# A nanobody against an RNA-binding protein from a Eubacteriales bacterium

Target, the RNA-binding protein or one domain of it: MNEPAIGAICVSRAGRDKGRAFVIVGISDEQHVLLCDGETRKLSRPKKKKLMHCRVEPRRADEIGRRVTEEKPLLDADVKKALNALGYNVYSNN

Starting binder, a nanobody: DVQLQESGGGLVQAGGSLRLSCAASGSTSGVYLVGWWRQAPGKEREFVARIFGGISTYLADSVKGRFTISIDSAENTLALQMNRLKPEDTAVYYCFAVGSEKYWGQGTQVTVSS

This is the structural model for those sequences.
């Protein structure tokens, strides 16, 4: 059982982004999280999503989470790279 | 680069209201966090309110219920609506933005008389 937290990674279970991985960049309430992948859901416009529609992964993007929590500079590219480095959202564009 | 300009400060009686605005110019597309801090004379700066990702707001306990933070994305401005002002709200109010860097405005004075 993997706990939702800022810096955790989740894979969407539903909607247009089903199957994509995101970093949790905010916790809105007990039922919702804010998601960013640095690509389709950027830091400036994260997706608010029901937690029940997310599979929380054991892998984490801890540095991303730390920077968000500490209100430090952070780029969408940093988020995308962190996810890609862990094997998420890596695919062919053919 | 982001440049921030505050406006709307002034002198107001206790119980009154003010609306602060912060206009942003330059390359704002990467900004993910915006908000307000304040600093009274001789004191350290104090967090007031922030908006994460344009949607998640958080206010300090000392202003919760009295202040409202919002963004007008069409005008690219950040606002702080301050109601039921108290003398202890007297301070210089600074807007800030975080993206590739952390940016601060110049500050606007708010003075609340008893």
């Amino acid at each position: 059982m993997n706990e939702p937290a800022i810096g955790a990674i989740c894979v969407s279970r539903a909607g247009r982004d089903k199957g994509r991985a995101f970093v949790i960049v905010g916790i809105s309430d007990e039922q919702h999280v804010l998601l960013c992948d640095g690509e389709t859901r950027k830091l400036s416009r994260p997706k608010k999503k029901k937690l029940m529609h997310c599979r929380v992964e054991p892998r984490r993007a801890d540095e991303i989470g730390r920077r968000v929590t500490e209100e430090k500079p952070l780029l969408d590219a940093d988020v995308k790279k962190a996810l890609n480095a862990l094997g998420y959202n890596v695919y062919s564009n053919n | 680069d982001v440049q921030l300009q505050e406006s709307g400060g002034g002198l107001v009686q206790a119980g009154g209201s003010l609306r602060l605005s912060c206009a942003a110019s330059g390359s704002t597309s990467g900004v993910y966090l915006v908000g307000w801090w304040r600093q009274a004379p001789g004191k350290e700066r104090e967090f007031v309110a922030r908006i994460f990702g344009g949607i998640s707001t958080y206010l300090a306990d000392s202003v919760k219920g009295r202040f409202t933070i919002s963004i007008d994305s069409a005008e690219n401005t950040l606002a702080l609506q301050m109601n039921r002002l108290k003398p202890e709200d007297t301070a210089v109010y600074y807007c800030f933005a975080v993206g590739s860097e952390k940016y601060w405005g110049q500050g606007t004075q708010v003075t609340v008389s008893s």

Residues are numbered sequentially along each chain, not by an antibody convention. Every structure and effect reported here came from a computed assessment of the interface, not from measurement.

The site combined strand residues V25 and L34, helical V68 and two loop stretches, L43 to P46 and E71 to L75. It was largely nonpolar, but included the acidic side chain of E71 and accessible backbone groups. The nanobody met it with all three binding loops, CDR1, CDR2 and CDR3. Each mutant was made from, and compared with, the best design so far, called the reference.

## The contacts along the target's E71 loop

Y32→V changed a CDR1 tyrosine that rested against target L43 and L74 and hydrogen-bonded to the backbone of target K72. Predicted binding was much weaker, and the nanobody could no longer be placed reliably. Valine was probably too small to span the two leucines as the ring had. The starting design remained the reference.

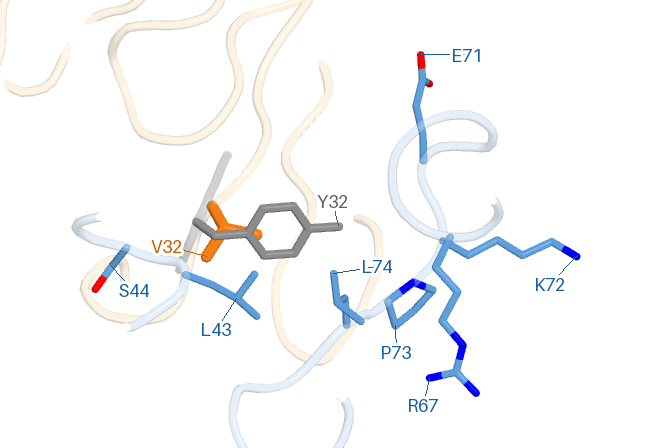
Y32→V near target L43, K72 and L74, with the old side chain gray, the new one orange and target residues blue. The close-ups each come from a single predicted structure, whose polar contacts are dashed; the text goes by what most predictions agree on, which may be fewer bonds.

In CDR3, V98→A shortened a side chain that only grazed target E71, K72 and P73. The change was predicted to be deleterious. Alanine kept just a faint contact with E71, although binder W37 and K102 gained hydrogen bonds to that glutamate, the latter to its backbone. The valine may have filled space in a way those bonds could not replace.

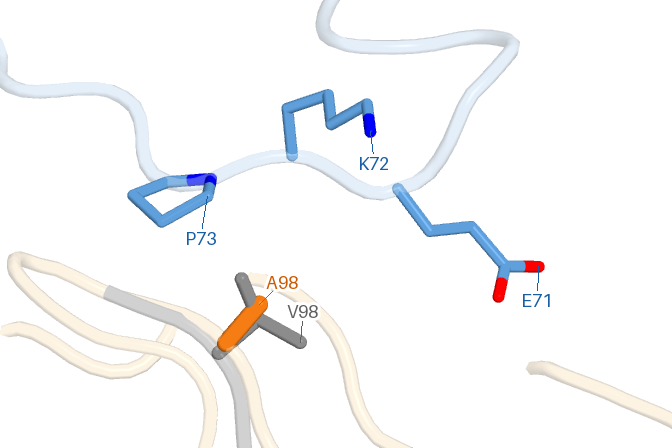
V98→A beside target E71, K72 and P73.

F52→Y + G53→L + G99→P altered two binder loops. In CDR2, F52 had nestled among target V25, P46 and V68, and G53 had skimmed the target from L43 to P46. In CDR3, G99 had shared a backbone hydrogen bond with target L74. The predicted effect was strongly negative, leaving no dependable model of the complex. Proline lacks an amide hydrogen, and the other changes added bulk near the target, so any of them could have contributed.

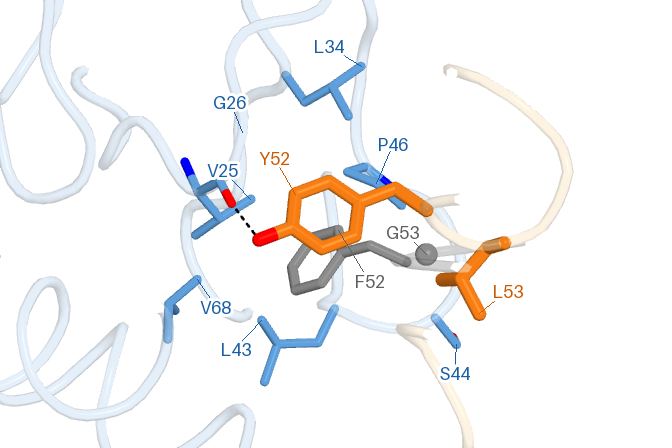
F52→Y and G53→L among target V25, L43, P46 and V68.

R50→V replaced the CDR2 arginine that formed a salt bridge with target E71. This mutant was predicted to bind far more weakly. Valine made no lasting contact, and its neighbours rearranged: binder F52 exchanged target V68 for L34, and binder I55 exchanged L34 for P46. Binder W37 gained a hydrogen bond to E71, but a neutral donor was apparently a poor substitute for a long, positively charged partner.

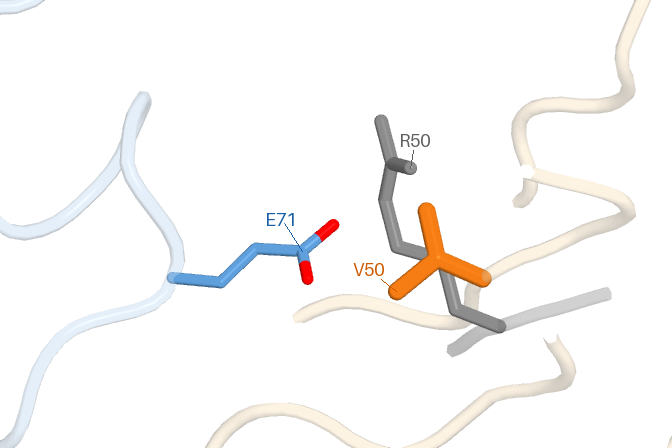
R50→V opposite target E71.

V31→T + G53→P + V98→A involved three light contacts, with target S44, the L43 to P46 loop and the E71 to P73 stretch, respectively. Together the changes were predicted to be highly deleterious, and the binding arrangement became uncertain. V98→A had been unfavorable alone, and proline may have added strain in CDR2, but their shares could not be separated from that of the threonine.

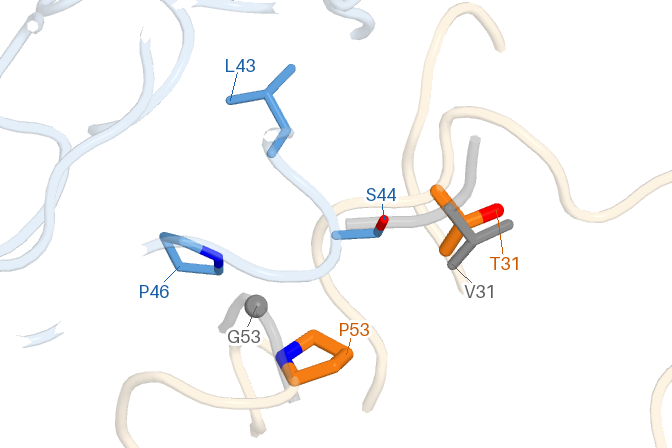
G53→P and V31→T, laid onto the reference pose, near target L43, S44 and P46.

Y32→I put a branched aliphatic side chain in place of the tyrosine that touched target L43, L74 and the K72 backbone. Predicted binding was far weaker, with no trustworthy placement of the nanobody. Since isoleucine fared like valine, hydrophobicity alone seemed insufficient. The tyrosine's reach, flat ring or hydroxyl could each have mattered.

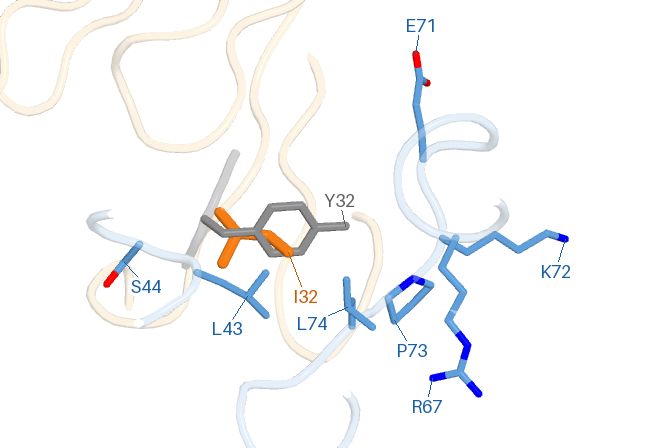
Y32→I near target L43, K72 and L74.

## The rim around target S44, P73 and L74

G99→L added a side chain where the binder's backbone bonded to that of target L74. The predicted effect was negative. The hydrogen bond survived, and binder W37 and V98 gained contacts with target E71, so the contacts did not explain the decline. Leucine found no packing of its own, and the loop may have preferred the flexibility of glycine.

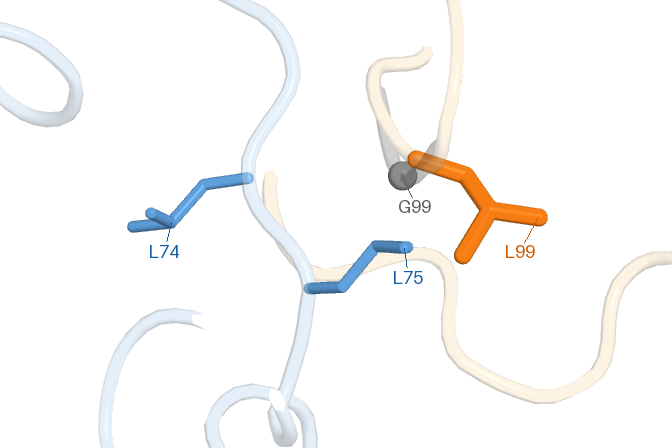
G99→L beside target L74 and L75.

In S29→H + V31→D + G53→M, the two original CDR1 residues had brushed target S44, and the glycine had lain lightly along the same target loop. The combination was predicted to be severely deleterious and gave no credible complex. Crowding by methionine or an uncompensated charge on aspartate was plausible, though no single change could be blamed.

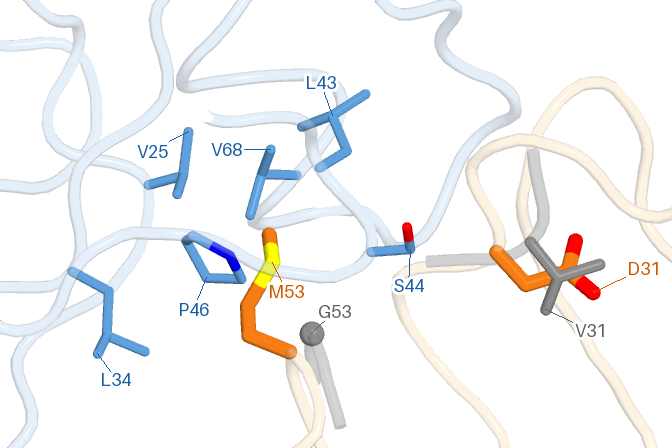
G53→M and V31→D near target L43, S44 and P46.

F96→H placed a smaller, more polar ring at the base of CDR3, where phenylalanine just reached target E71. It was predicted to be neutral and was not carried forward. Histidine had no persistent contact, while binder K102 settled against target P73. The phenylalanine's marginal contact probably contributed little.

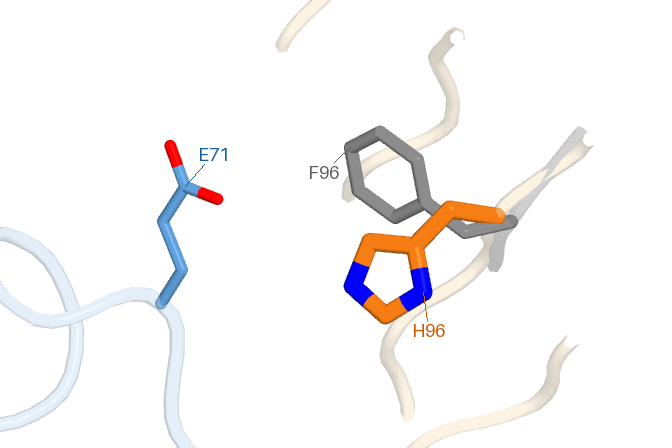
F96→H near target E71.

G53→R introduced a long, charged side chain at the binder glycine that skirted target L43 to P46. Predicted binding was weaker. Arginine retained only a glancing contact with S44. Elsewhere, binder S56 bonded to the backbone of target I27, and binder W37 and V98 engaged target E71. These gains apparently did not offset a poorer fit against the loop.

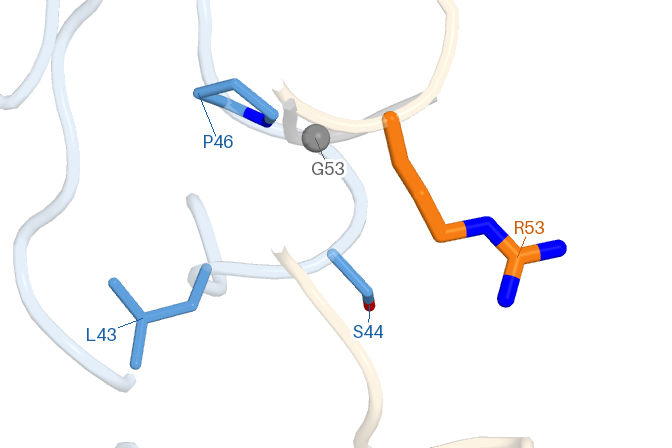
G53→R beside target L43, S44 and P46.

G54→A added a methyl group to the adjacent CDR2 glycine, which lay at the edge of target S44. Predicted binding was essentially unchanged, and the reference stayed as it was. Alanine kept the light contact, although binder I55 lost its packing with target L34. There seemed to be room for a small side chain here, but no reward for one.

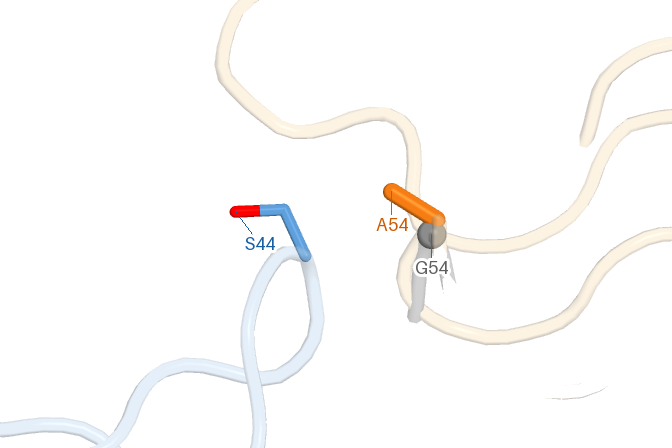
G54→A next to target S44.

K102→M removed the charge from a CDR3 residue on the fringe of target E71 and P73. A deleterious effect was predicted. Methionine made the same faint contacts, while binder V98 gained target K72 and binder I55 lost target L34. As the two side chains are similar in size, the cost may have been lost attraction to the glutamate.

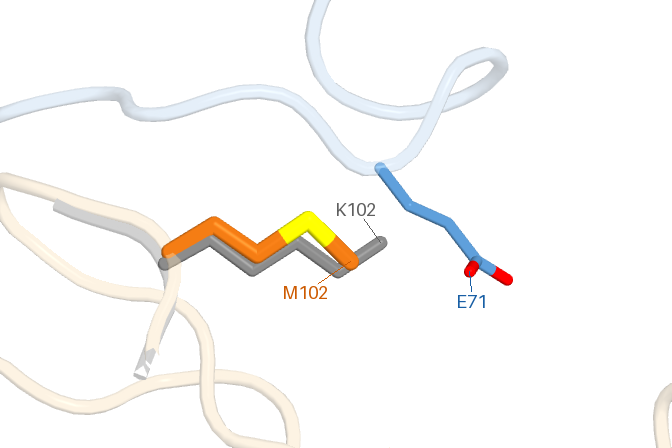
K102→M near target E71.

G53→L, this time alone, replaced the binder glycine bordering target L43 to P46. The predicted effect was large and negative, and no reliable pose emerged. Leucine was thus enough to disrupt the modelled complex without its earlier companions. Space here was probably tight, and a branched side chain may have been less able to bend away than arginine.

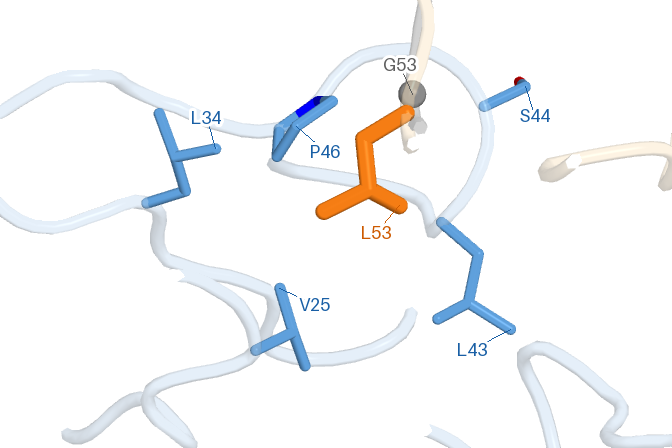
G53→L among target V25, L34, L43, S44 and P46.

G99→I changed the CDR3 glycine paired with the backbone of target L74. Binding was predicted to be much weaker. The backbone bond again persisted and binder W37 gained a hydrogen bond to target E71, so no lost contact accounted for the result. Isoleucine branches closer to the main chain than leucine and may have constrained the loop more.

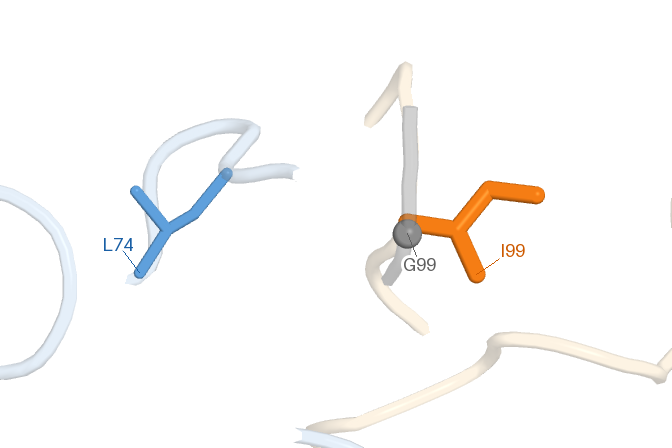
G99→I beside target L74.

## The nonpolar surface from target L74 to L34

Y32→F removed the hydroxyl from the CDR1 tyrosine, which lay against target L43 and L74 and bonded to the K72 backbone. The change was predicted to be beneficial, and this mutant became the reference. Phenylalanine gave up the hydrogen bond, kept both leucines and added target S44. Binder V98 also closed onto target E71, while binder I55 lost target L34. Taken with the valine and isoleucine mutants, this suggested that the ring was what mattered, and that it could seat itself better without the hydroxyl.

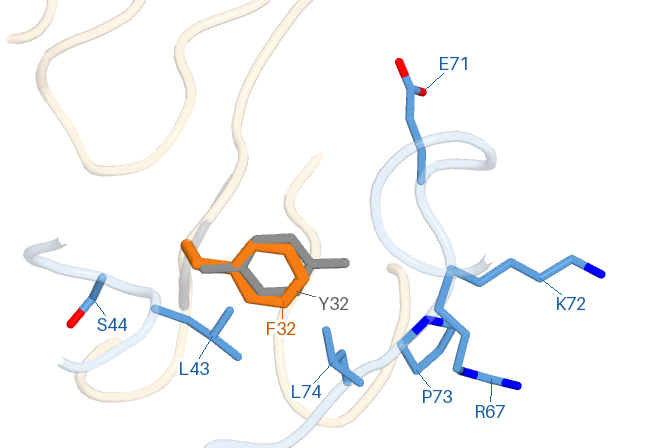
Y32→F near target L43, S44, K72 and L74.

L33→M + S56→A + Y58→I was built on the F32 design. In CDR1, L33 had leaned on target E71; in CDR2, S56 had scarcely reached target L34, and Y58 had no consistent contact. Predicted binding was stronger, and all three changes entered the reference. M33 touched target V68 as well as E71, A56 packed against target L34, and I58 remained unengaged. Binder W37 and R50 now pressed on E71, and R50 also bonded to the backbone of target T69. Better nonpolar packing was a likely reason, but no change was tested alone.

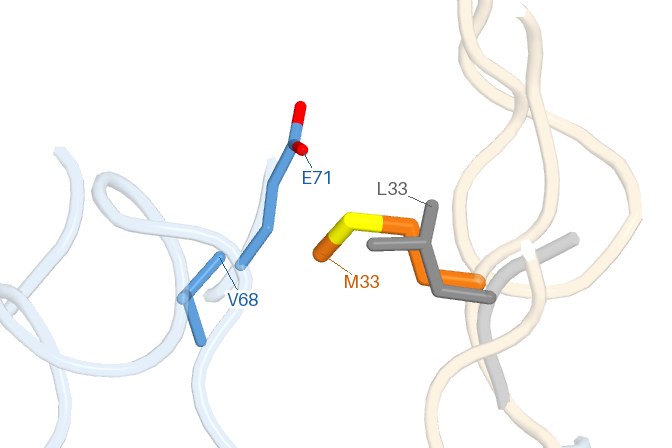
L33→M beside target V68 and E71.

G30→S gave a small polar side chain to a CDR1 position with no regular target contact. Its predicted effect was neutral, and glycine was retained. Serine also stayed clear of the target, presumably too distant to influence the interface.

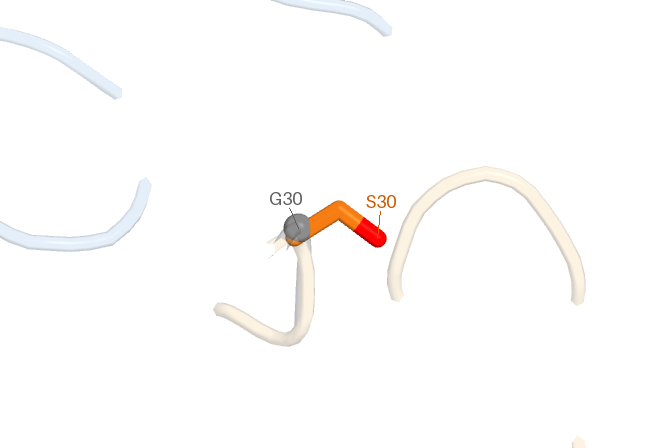
G30→S, with no target residue close enough to be drawn.

A56→L enlarged the CDR2 side chain that sat against target L34. The predicted effect was positive, and the leucine was kept. It preserved that contact and extended to target G26 and S28. The longer nonpolar side chain probably covered strand surface that alanine could not reach.

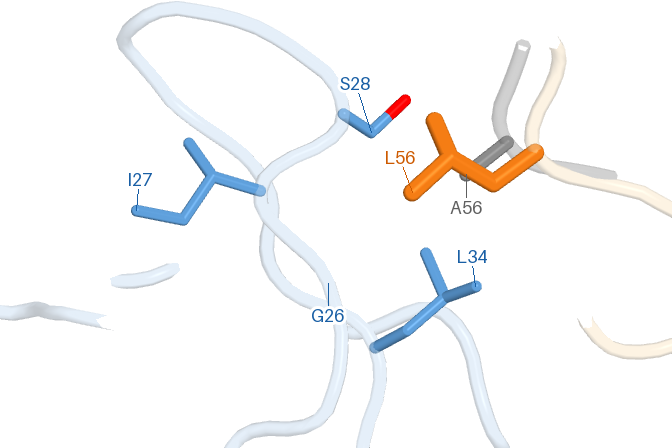
A56→L near target G26, I27, S28 and L34.

## The interface as a whole

The best design carried Y32→F + L33→M + S56→L + Y58→I. Its predicted binding was far stronger than that of the starting nanobody, and its interface was modelled with confidence.

Its sequence: DVQLQESGGGLVQAGGSLRLSCAASGSTSGVFMVGWWRQAPGKEREFVARIFGGILTILADSVKGRFTISIDSAENTLALQMNRLKPEDTAVYYCFAVGSEKYWGQGTQVTVSS

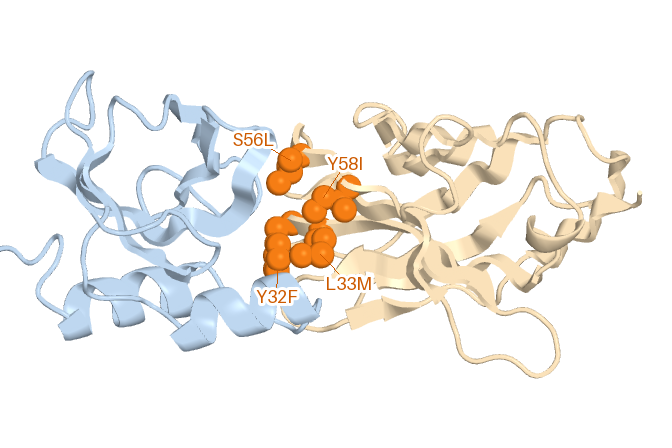
The final complex, with the target pale blue, the binder pale orange and side chains that differ from the start as orange spheres.

The predictions favored a binder that covered the target's nonpolar patches with side chains of suitable shape. Binder position 32 called for an aromatic ring against target L43 and L74, preferably phenylalanine. Binder F52 supplied another ring against target V25, P46 and V68, though it was never varied alone. On the target's strands, leucine was preferred to alanine at binder position 56, with binder I55 again touching L34 beside it. Binder M33, favored as part of a combination, linked target V68 and E71.

Target E71 was the polar centre of the site, and the predictions favored positive charge around it. In the final model it formed salt bridges with binder R50 and K102, accepted a hydrogen bond from framework W37, and was flanked by binder M33, F96 and V98. Replacing R50 or K102 with a nonpolar residue was disfavored, as was trimming V98.

The predictions also favored glycine at binder position 53, beside the target's L43 to P46 loop, and at position 99, where the backbone paired with target L74. They argued against bulky side chains at either glycine, against branched aliphatic substitutes for the ring at position 32, and against treating an added hydrogen bond as sufficient evidence of a better design.